The surface covered by the binder was a largely helical patch, with an adjoining loop, on a CdiI immunity protein domain-containing protein from Gammaproteobacteria. It mixed charged and polar side chains with exposed aromatic and aliphatic ones. The binder was a 115-residue nanobody (VHH), numbered here sequentially along its chain rather than by an antibody scheme. All structures and binding effects came from computational modelling, not from measurement.

Target sequence: MNLKEHTERICSLLEHSSYEEEAESIQDMYYKVEHLETNHAERISALENLISRCHPRWLGDYYIAGLSYQEWTNLIASFKKKLLKEIKRSRN

Starting design: QVQLVESGGGLVQAGGSLRLSCAASGFTEIIFIMAWYRQAPGKEREWVAAILVASNETKYADSVKGRFTISRDNAKNTVYLQMNSLKPEDTAVYYCYVMTENEYWGQGTQVTVSA

This is the structural model for those sequences.
Amino acid sequence: MNLKEHTERICSLLEHSSYEEEAESIQDMYYKVEHLETNHAERISALENLISRCHPRWLGDYYIAGLSYQEWTNLIASFKKKLLKEIKRSRN
Amino acid sequence: QVQLVESGGGLVQAGGSLRLSCAASGFTEIIFIMAWYRQAPGKEREWVAAILVASNETKYADSVKGRFTISRDNAKNTVYLQMNSLKPEDTAVYYCYVMTENEYWGQGTQVTVSA
Repeated sequence: MNLKEHTERICSLLEHSSYEEEAESIQDMYYKVEHLETNHAERISALENLISRCHPRWLGDYYIAGLSYQEWTNLIASFKKKLLKEIKRSRN
Repeated sequence: QVQLVESGGGLVQAGGSLRLSCAASGFTEIIFIMAWYRQAPGKEREWVAAILVASNETKYADSVKGRFTISRDNAKNTVYLQMNSLKPEDTAVYYCYVMTENEYWGQGTQVTVSA
């Protein structure tokens, strides 16, 4: 699952579980990641924002209908790993 | 050497206020989240409040919403917890928490709220 597909999956799960504000915030940040040049300051800031949400006390706190806590936290951890890889490319 | 130094704890009467500070120093990593946790005697450590560094978005535990405010000072890399309308059940050791690619904990500061 690429970064775009992963973002869409997370946002879909949040929306289905009635966390529309969180999903909208993630979509707004990912729009910048998708549409700005790799080294653009706003793109890097959006990646930092997305990475910071990938925490047990942020995204991990949501109750996701149809997923166990372990399934949800594994999805978040995988998303964070891809975001960290992407932001490292921006700093090179 | 990464350091988290909490301050501002103490003894206060119910209904009073305290402001906790946590100064973060020595970080070469990007800081993503700063947060406060607390642990009362004989209880598990519980989350209190968190702030996203990139956007200053905040979240609170239900037990403190409307009474506590998390904030930070970009220039000093310092996170604050303003605690108003304090109750005896807020008595705990309060820990600063910082997330980068790694997790970091402060040593804690005691808050005691007397009836």

Each step introduced one substitution into the parent, the best design up to that point, and was compared with it. A substitution was carried forward only if it improved on the parent.

## Step 1: L52E

L52E, in CDR2, was predicted to be damaging. The binder's Leu52 had rested against target Ser52, Arg53 and Trp58, whereas the glutamate variant could not be placed reliably on the target. A charge was probably a poor replacement for a hydrophobic side chain beside the tryptophan, even with an arginine nearby.

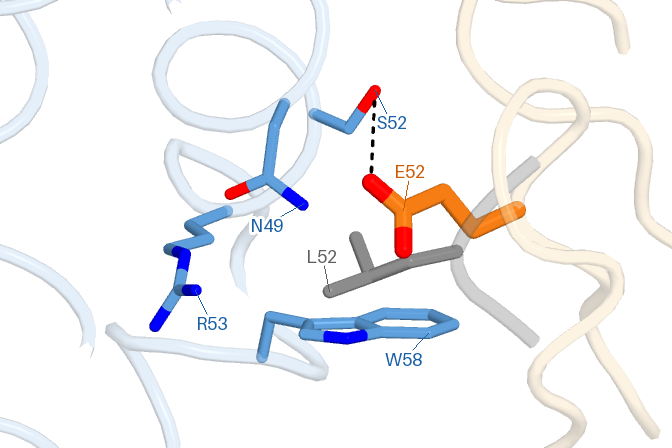
L52E near target Asn49, Ser52, Arg53 and Trp58, with the old side chain in gray, the new one in orange and target residues in blue. Each close-up shows one of several predicted models, with close polar atoms joined by dashes; the text follows the consensus of the predictions, so the two can differ.

## Step 2: F32D

The CDR1 substitution F32D was predicted to be tolerated. Phe32 had spanned target Glu48, Ile51, Ser52 and Leu84, but aspartate reached only Ser52, and the binder's Ile30 and Ile33 also lost contacts. Elsewhere, binder Ala50, Glu57 and Tyr97 gained contacts with target Trp58, Ser25 and Arg57, respectively, which may have compensated. The parent was retained.

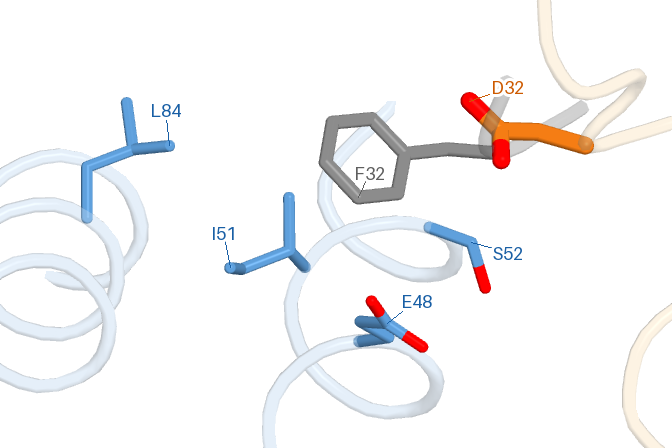
F32D with target Glu48, Ile51, Ser52 and Leu84.

## Step 3: I30Y

For I30Y, also in CDR1, the prediction was essentially neutral. Ile30 had touched target Glu48 and Arg91. Tyrosine stayed against Glu48 and formed a hydrogen bond to it but lost Arg91, an apparently even exchange that was not adopted.

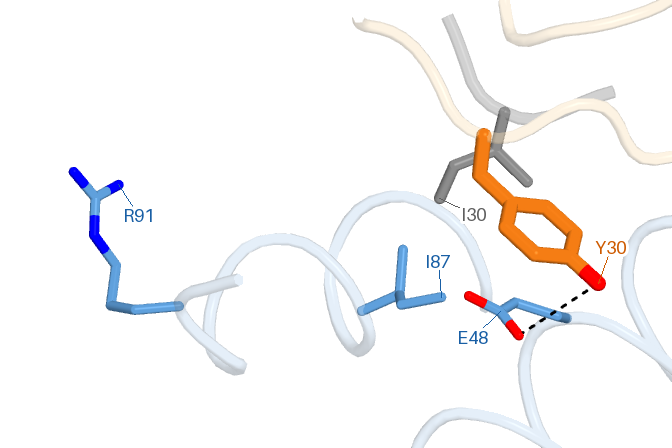
I30Y beside target Glu48, Ile87 and Arg91.

## Step 4: E57R

Charge reversal in CDR2 through E57R was predicted to be damaging. Glu57 had formed a salt bridge with target Arg53 and lain against Trp58. With arginine, the binding geometry became uncertain, plausibly because the ion pair was gone and like charges would face each other.

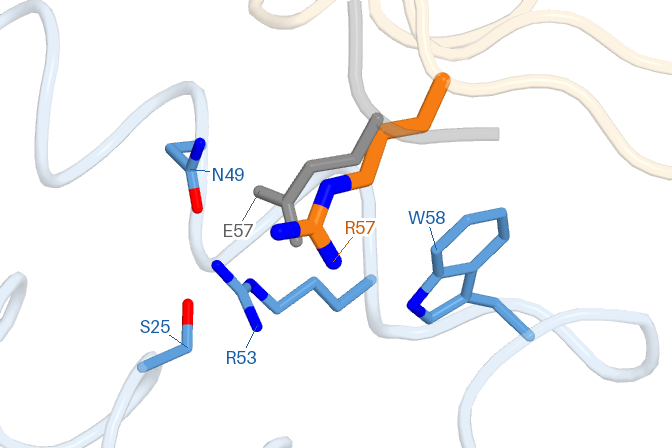
E57R with target Ser25, Asn49, Arg53 and Trp58.

## Step 5: K59V

A damaging effect was predicted for K59V in CDR2. Lys59 had contacted target Trp58 and donated a hydrogen bond to its backbone. Valine is short and has no side-chain donor, which may explain why no dependable complex emerged.

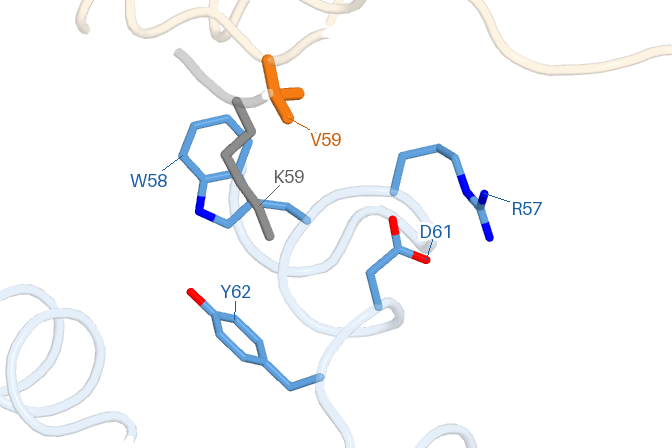
K59V near target Arg57, Trp58, Asp61 and Tyr62.

## Step 6: T100V

T100V, in CDR3, was predicted to be tolerated, with no gain. Thr100 had only grazed target Lys80, and the similarly sized valine made no persistent contact. The position appeared to contribute little to the interface.

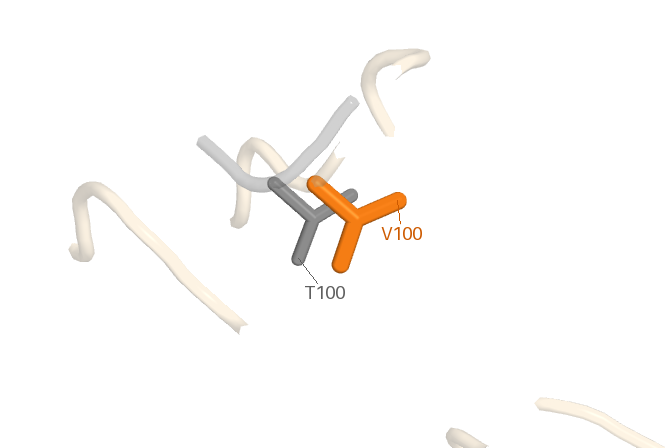
T100V, with no target residue close enough to be drawn.

## Step 7: E101N

Predicted binding was about the same after E101N. This CDR3 glutamate had touched target Leu84 and formed a salt bridge with Lys88. Asparagine maintained neither interaction, and binder Ile30 and Phe32 also lost contact with target Glu48, as did Ile30 with Arg91. These peripheral contacts therefore seemed dispensable, although removing them brought no benefit.

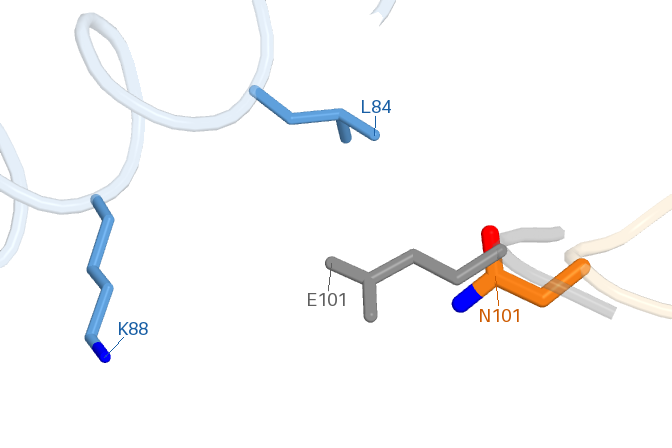
E101N with target Leu84 and Lys88.

## Step 8: M99L

The conservative CDR3 substitution M99L was predicted to be tolerated. Leucine took over methionine's hydrophobic contact with target His55. Binder Tyr37 gained a hydrogen bond to target Arg57, while Ile30 and Phe32 lost the same contacts as in the preceding step. The parent stayed unchanged.

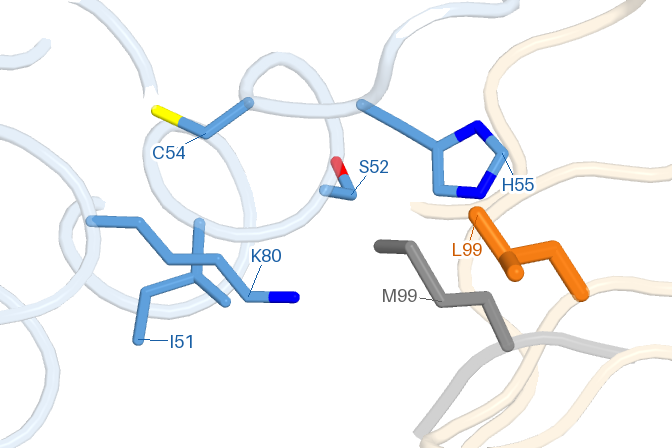
M99L among target Ile51, Ser52, Cys54, His55 and Lys80.

## Step 9: K59N

K59N was predicted to be damaging. In place of the lysine's contacts with the ring and backbone of target Trp58, the model offered no trustworthy binding arrangement. Since both polar asparagine and nonpolar valine fell short here, lysine's length, its positive charge or both probably mattered.

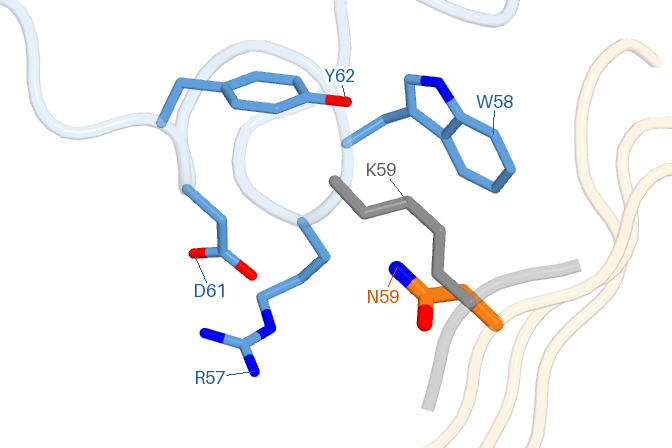
K59N near target Arg57, Trp58, Asp61 and Tyr62.

## Step 10: A54N

A54N, in CDR2, was predicted to be advantageous. Ala54 had simply abutted target Glu48 and Asn49. Asparagine remained against Asn49 and hydrogen-bonded to it and to both the side chain and backbone of Ser45. An amide, able to donate and accept hydrogen bonds, evidently suited this polar helical surface, even though binder Glu101 lost its salt bridge with target Lys88. This variant became the parent.

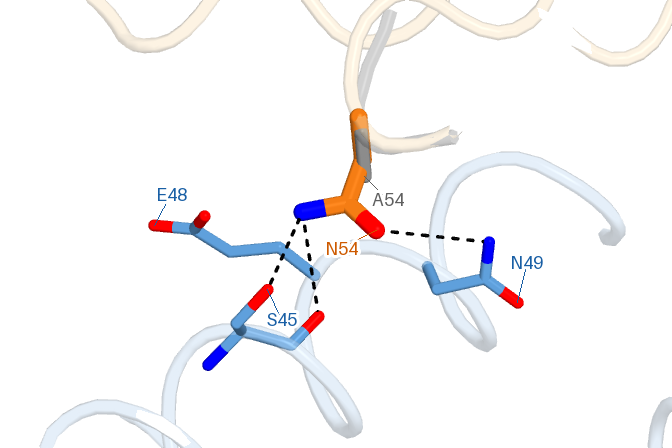
A54N with target Ser45, Glu48 and Asn49.

## Step 11: E57A

Truncating the binder's Glu57 through E57A was predicted to be damaging. Alanine could not pair with target Arg53 and offered little surface to Trp58, and the complex was no longer modelled with confidence. Repulsion alone was thus unlikely to explain the earlier arginine result, as the glutamate itself appeared to be needed.

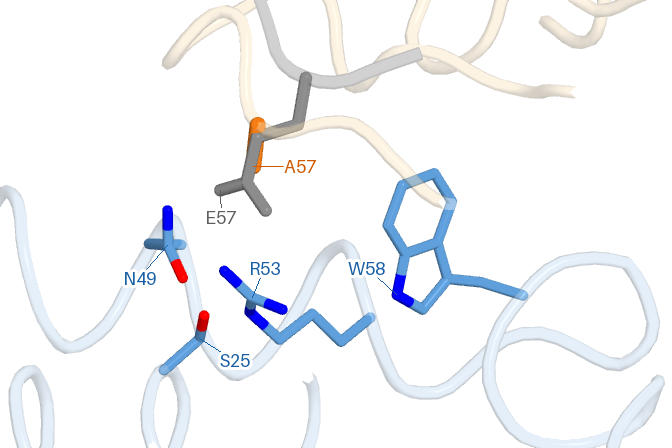
E57A with target Ser25, Asn49, Arg53 and Trp58.

## Step 12: N54S

N54S was predicted to be tolerated. Serine gave up asparagine's hydrogen bonds to target Ser45, but it touched Glu48 and Asn49 and bonded to the side chain and backbone of the latter. Another small polar residue could apparently serve here. Without an improvement, Asn54 was kept.

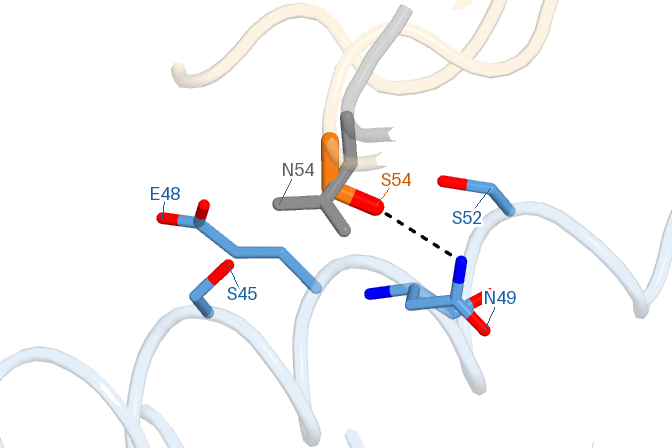
N54S beside target Ser45, Glu48, Asn49 and Ser52.

## Step 13: N54L

The prediction for N54L was damaging. Leucine, close to asparagine in size but nonpolar, contacted only target Glu48. The loss of hydrogen bonding to Ser45 and Asn49 was the likely cause.

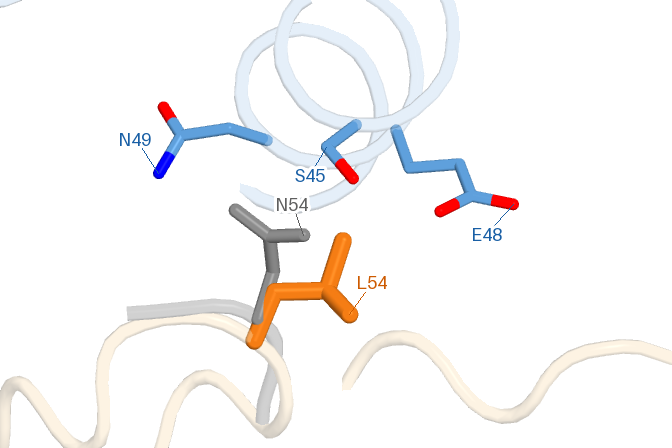
N54L with target Ser45, Glu48 and Asn49.

## Step 14: L52I

L52I was predicted to be advantageous and was carried forward alongside A54N. Like leucine, isoleucine lay against target Ser52 and Trp58, although it lacked the Arg53 contact in this model. The contacts did not explain the gain. Branching nearer the backbone may have improved the fit while preserving the hydrophobic character that glutamate had removed.

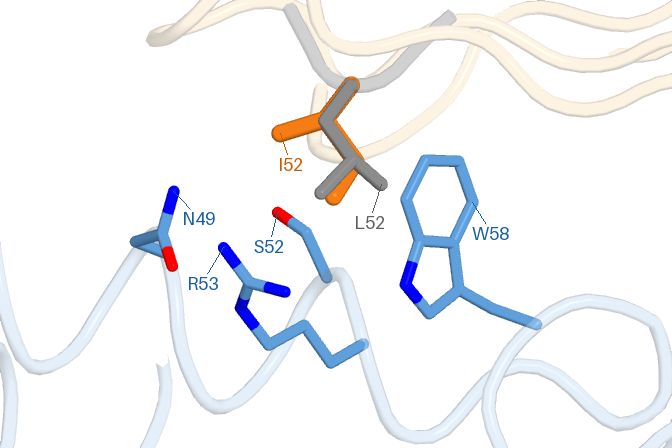
L52I near target Asn49, Ser52, Arg53 and Trp58.

## Step 15: N54K

Introducing a positive charge with N54K was predicted to be damaging. Lysine touched target Ser45 and Glu48 and formed a salt bridge with Glu48, but asparagine's hydrogen bonds to Ser45 and Asn49 disappeared. Together with the other variants at this position, the result suggested that short-range hydrogen bonding was worth more than an ion pair.

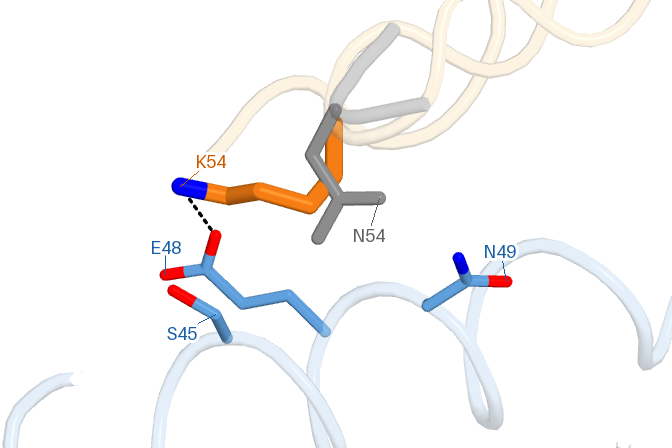
N54K with target Ser45, Glu48 and Asn49.

## Step 16: F32A

F32A was predicted to be strongly damaging. In this parent, Phe32 had covered target Glu48, Ile51 and Ser52, with a hydrogen bond from its backbone to Ser52. Alanine scarcely reached Ser52, and binder Ile33 and Glu101 lost contact with target Ser52 and Leu84, respectively. Lost packing probably contributed, yet aspartate had been tolerated, possibly because of its compensating contacts or its different parent.

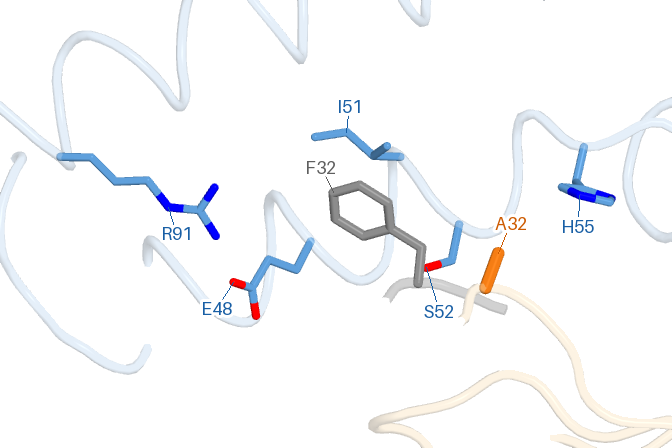
F32A among target Glu48, Ile51, Ser52, His55 and Arg91.

## Step 17: I33Y

A strongly advantageous effect was predicted for I33Y in CDR1. Ile33 had touched target Ser52 and His55. Tyrosine instead lay against His55 and Trp58 and hydrogen-bonded to His55 and the backbone of Arg57. Its ring and hydroxyl seemed well matched to a loop offering both aromatic surface and polar partners. Although binder Lys59 lost its hydrogen bond to the target's Trp58 backbone, I33Y joined L52I/A54N in the new parent.

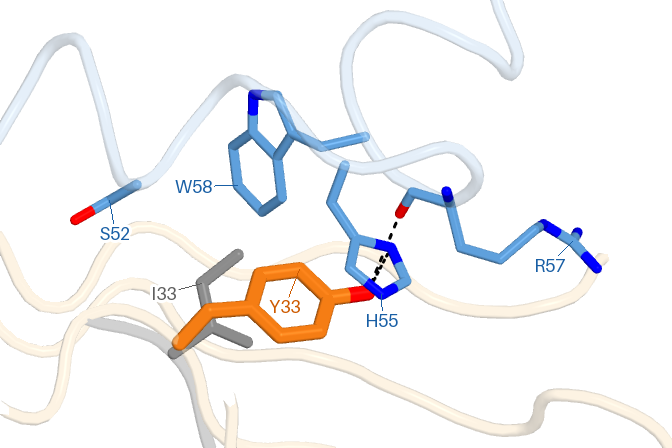
I33Y with target Ser52, His55, Arg57 and Trp58.

## Step 18: F32Y

F32Y was predicted to be tolerated. Tyrosine reproduced phenylalanine's contacts with target Glu48, Ile51, Ser52 and Leu84, including the hydrogen bond from the binder backbone to Ser52. The added hydroxyl found no evident partner, and Phe32 was retained.

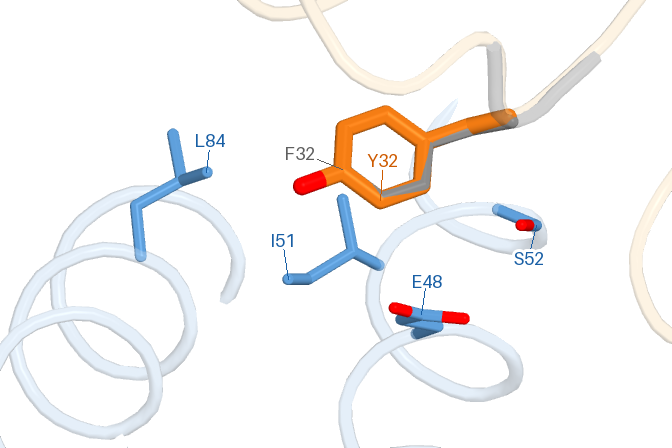
F32Y with target Glu48, Ile51, Ser52 and Leu84.

## Step 19: F32K

Replacing the same ring through F32K was predicted to be severely damaging. Lysine kept only the contact with target Ile51 and the backbone-mediated bond to Ser52. Binder Tyr33 lost its hydrogen bond to target His55, Met99 its contact with Ser52, and Glu101 its salt bridge with Lys88, which had re-formed in this parent. New hydrogen bonds from binder Ser55 and Glu57 to target Asn49 and Ser25 did not compensate. A flexible, charged chain apparently could not support the surrounding interface as the ring had.

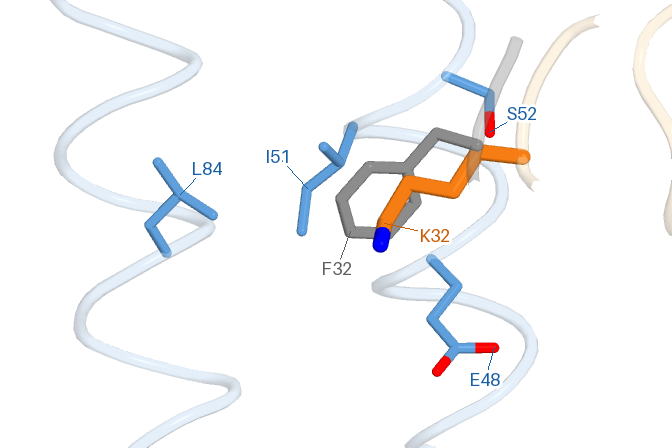
F32K with target Glu48, Ile51, Ser52 and Leu84.

## Final design and interface preferences

The best design carried I33Y/L52I/A54N. It was predicted to bind far better than the starting design, and its interface was modelled with confidence.

Final design: QVQLVESGGGLVQAGGSLRLSCAASGFTEIIFYMAWYRQAPGKEREWVAAIIVNSNETKYADSVKGRFTISRDNAKNTVYLQMNSLKPEDTAVYYCYVMTENEYWGQGTQVTVSA

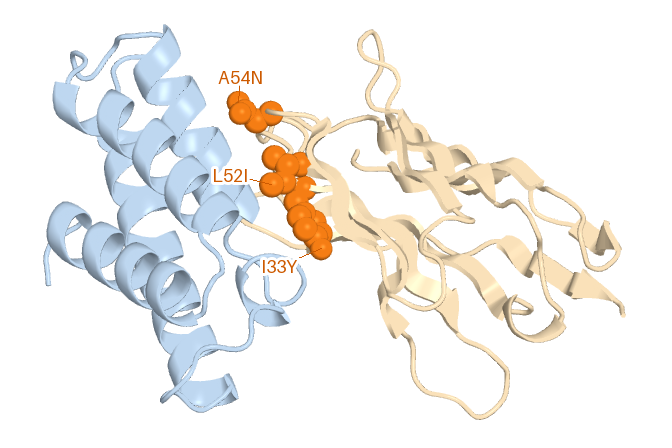
The whole final complex, with the target in pale blue, the binder in pale orange and side chains that differ from the start as orange spheres.

The predictions favored an interface carried by CDR1 and CDR2. At binder position 33, tyrosine gave the largest gain, engaging the target loop at His55, Arg57 and Trp58. Position 52 was best served by a hydrophobic residue beside target Ser52 and Trp58, with isoleucine ahead of leucine. Position 54 called for a small, neutral hydrogen-bonding residue, asparagine or serine, facing target Ser45 and Asn49. Phenylalanine or tyrosine was the dependable choice at position 32, over target Ile51 and Leu84, although aspartate was tolerated in the starting design.

The predictions also favored keeping binder Glu57 paired with target Arg53, and binder Lys59 against target Trp58, where in the final model it also hydrogen-bonded to Tyr62. Binder positions 30, 99, 100 and 101 each accepted the one substitution tested. The residues to avoid, according to the predictions, were alanine or lysine at 32, glutamate at 52, leucine or lysine at 54, arginine or alanine at 57, and valine or asparagine at 59.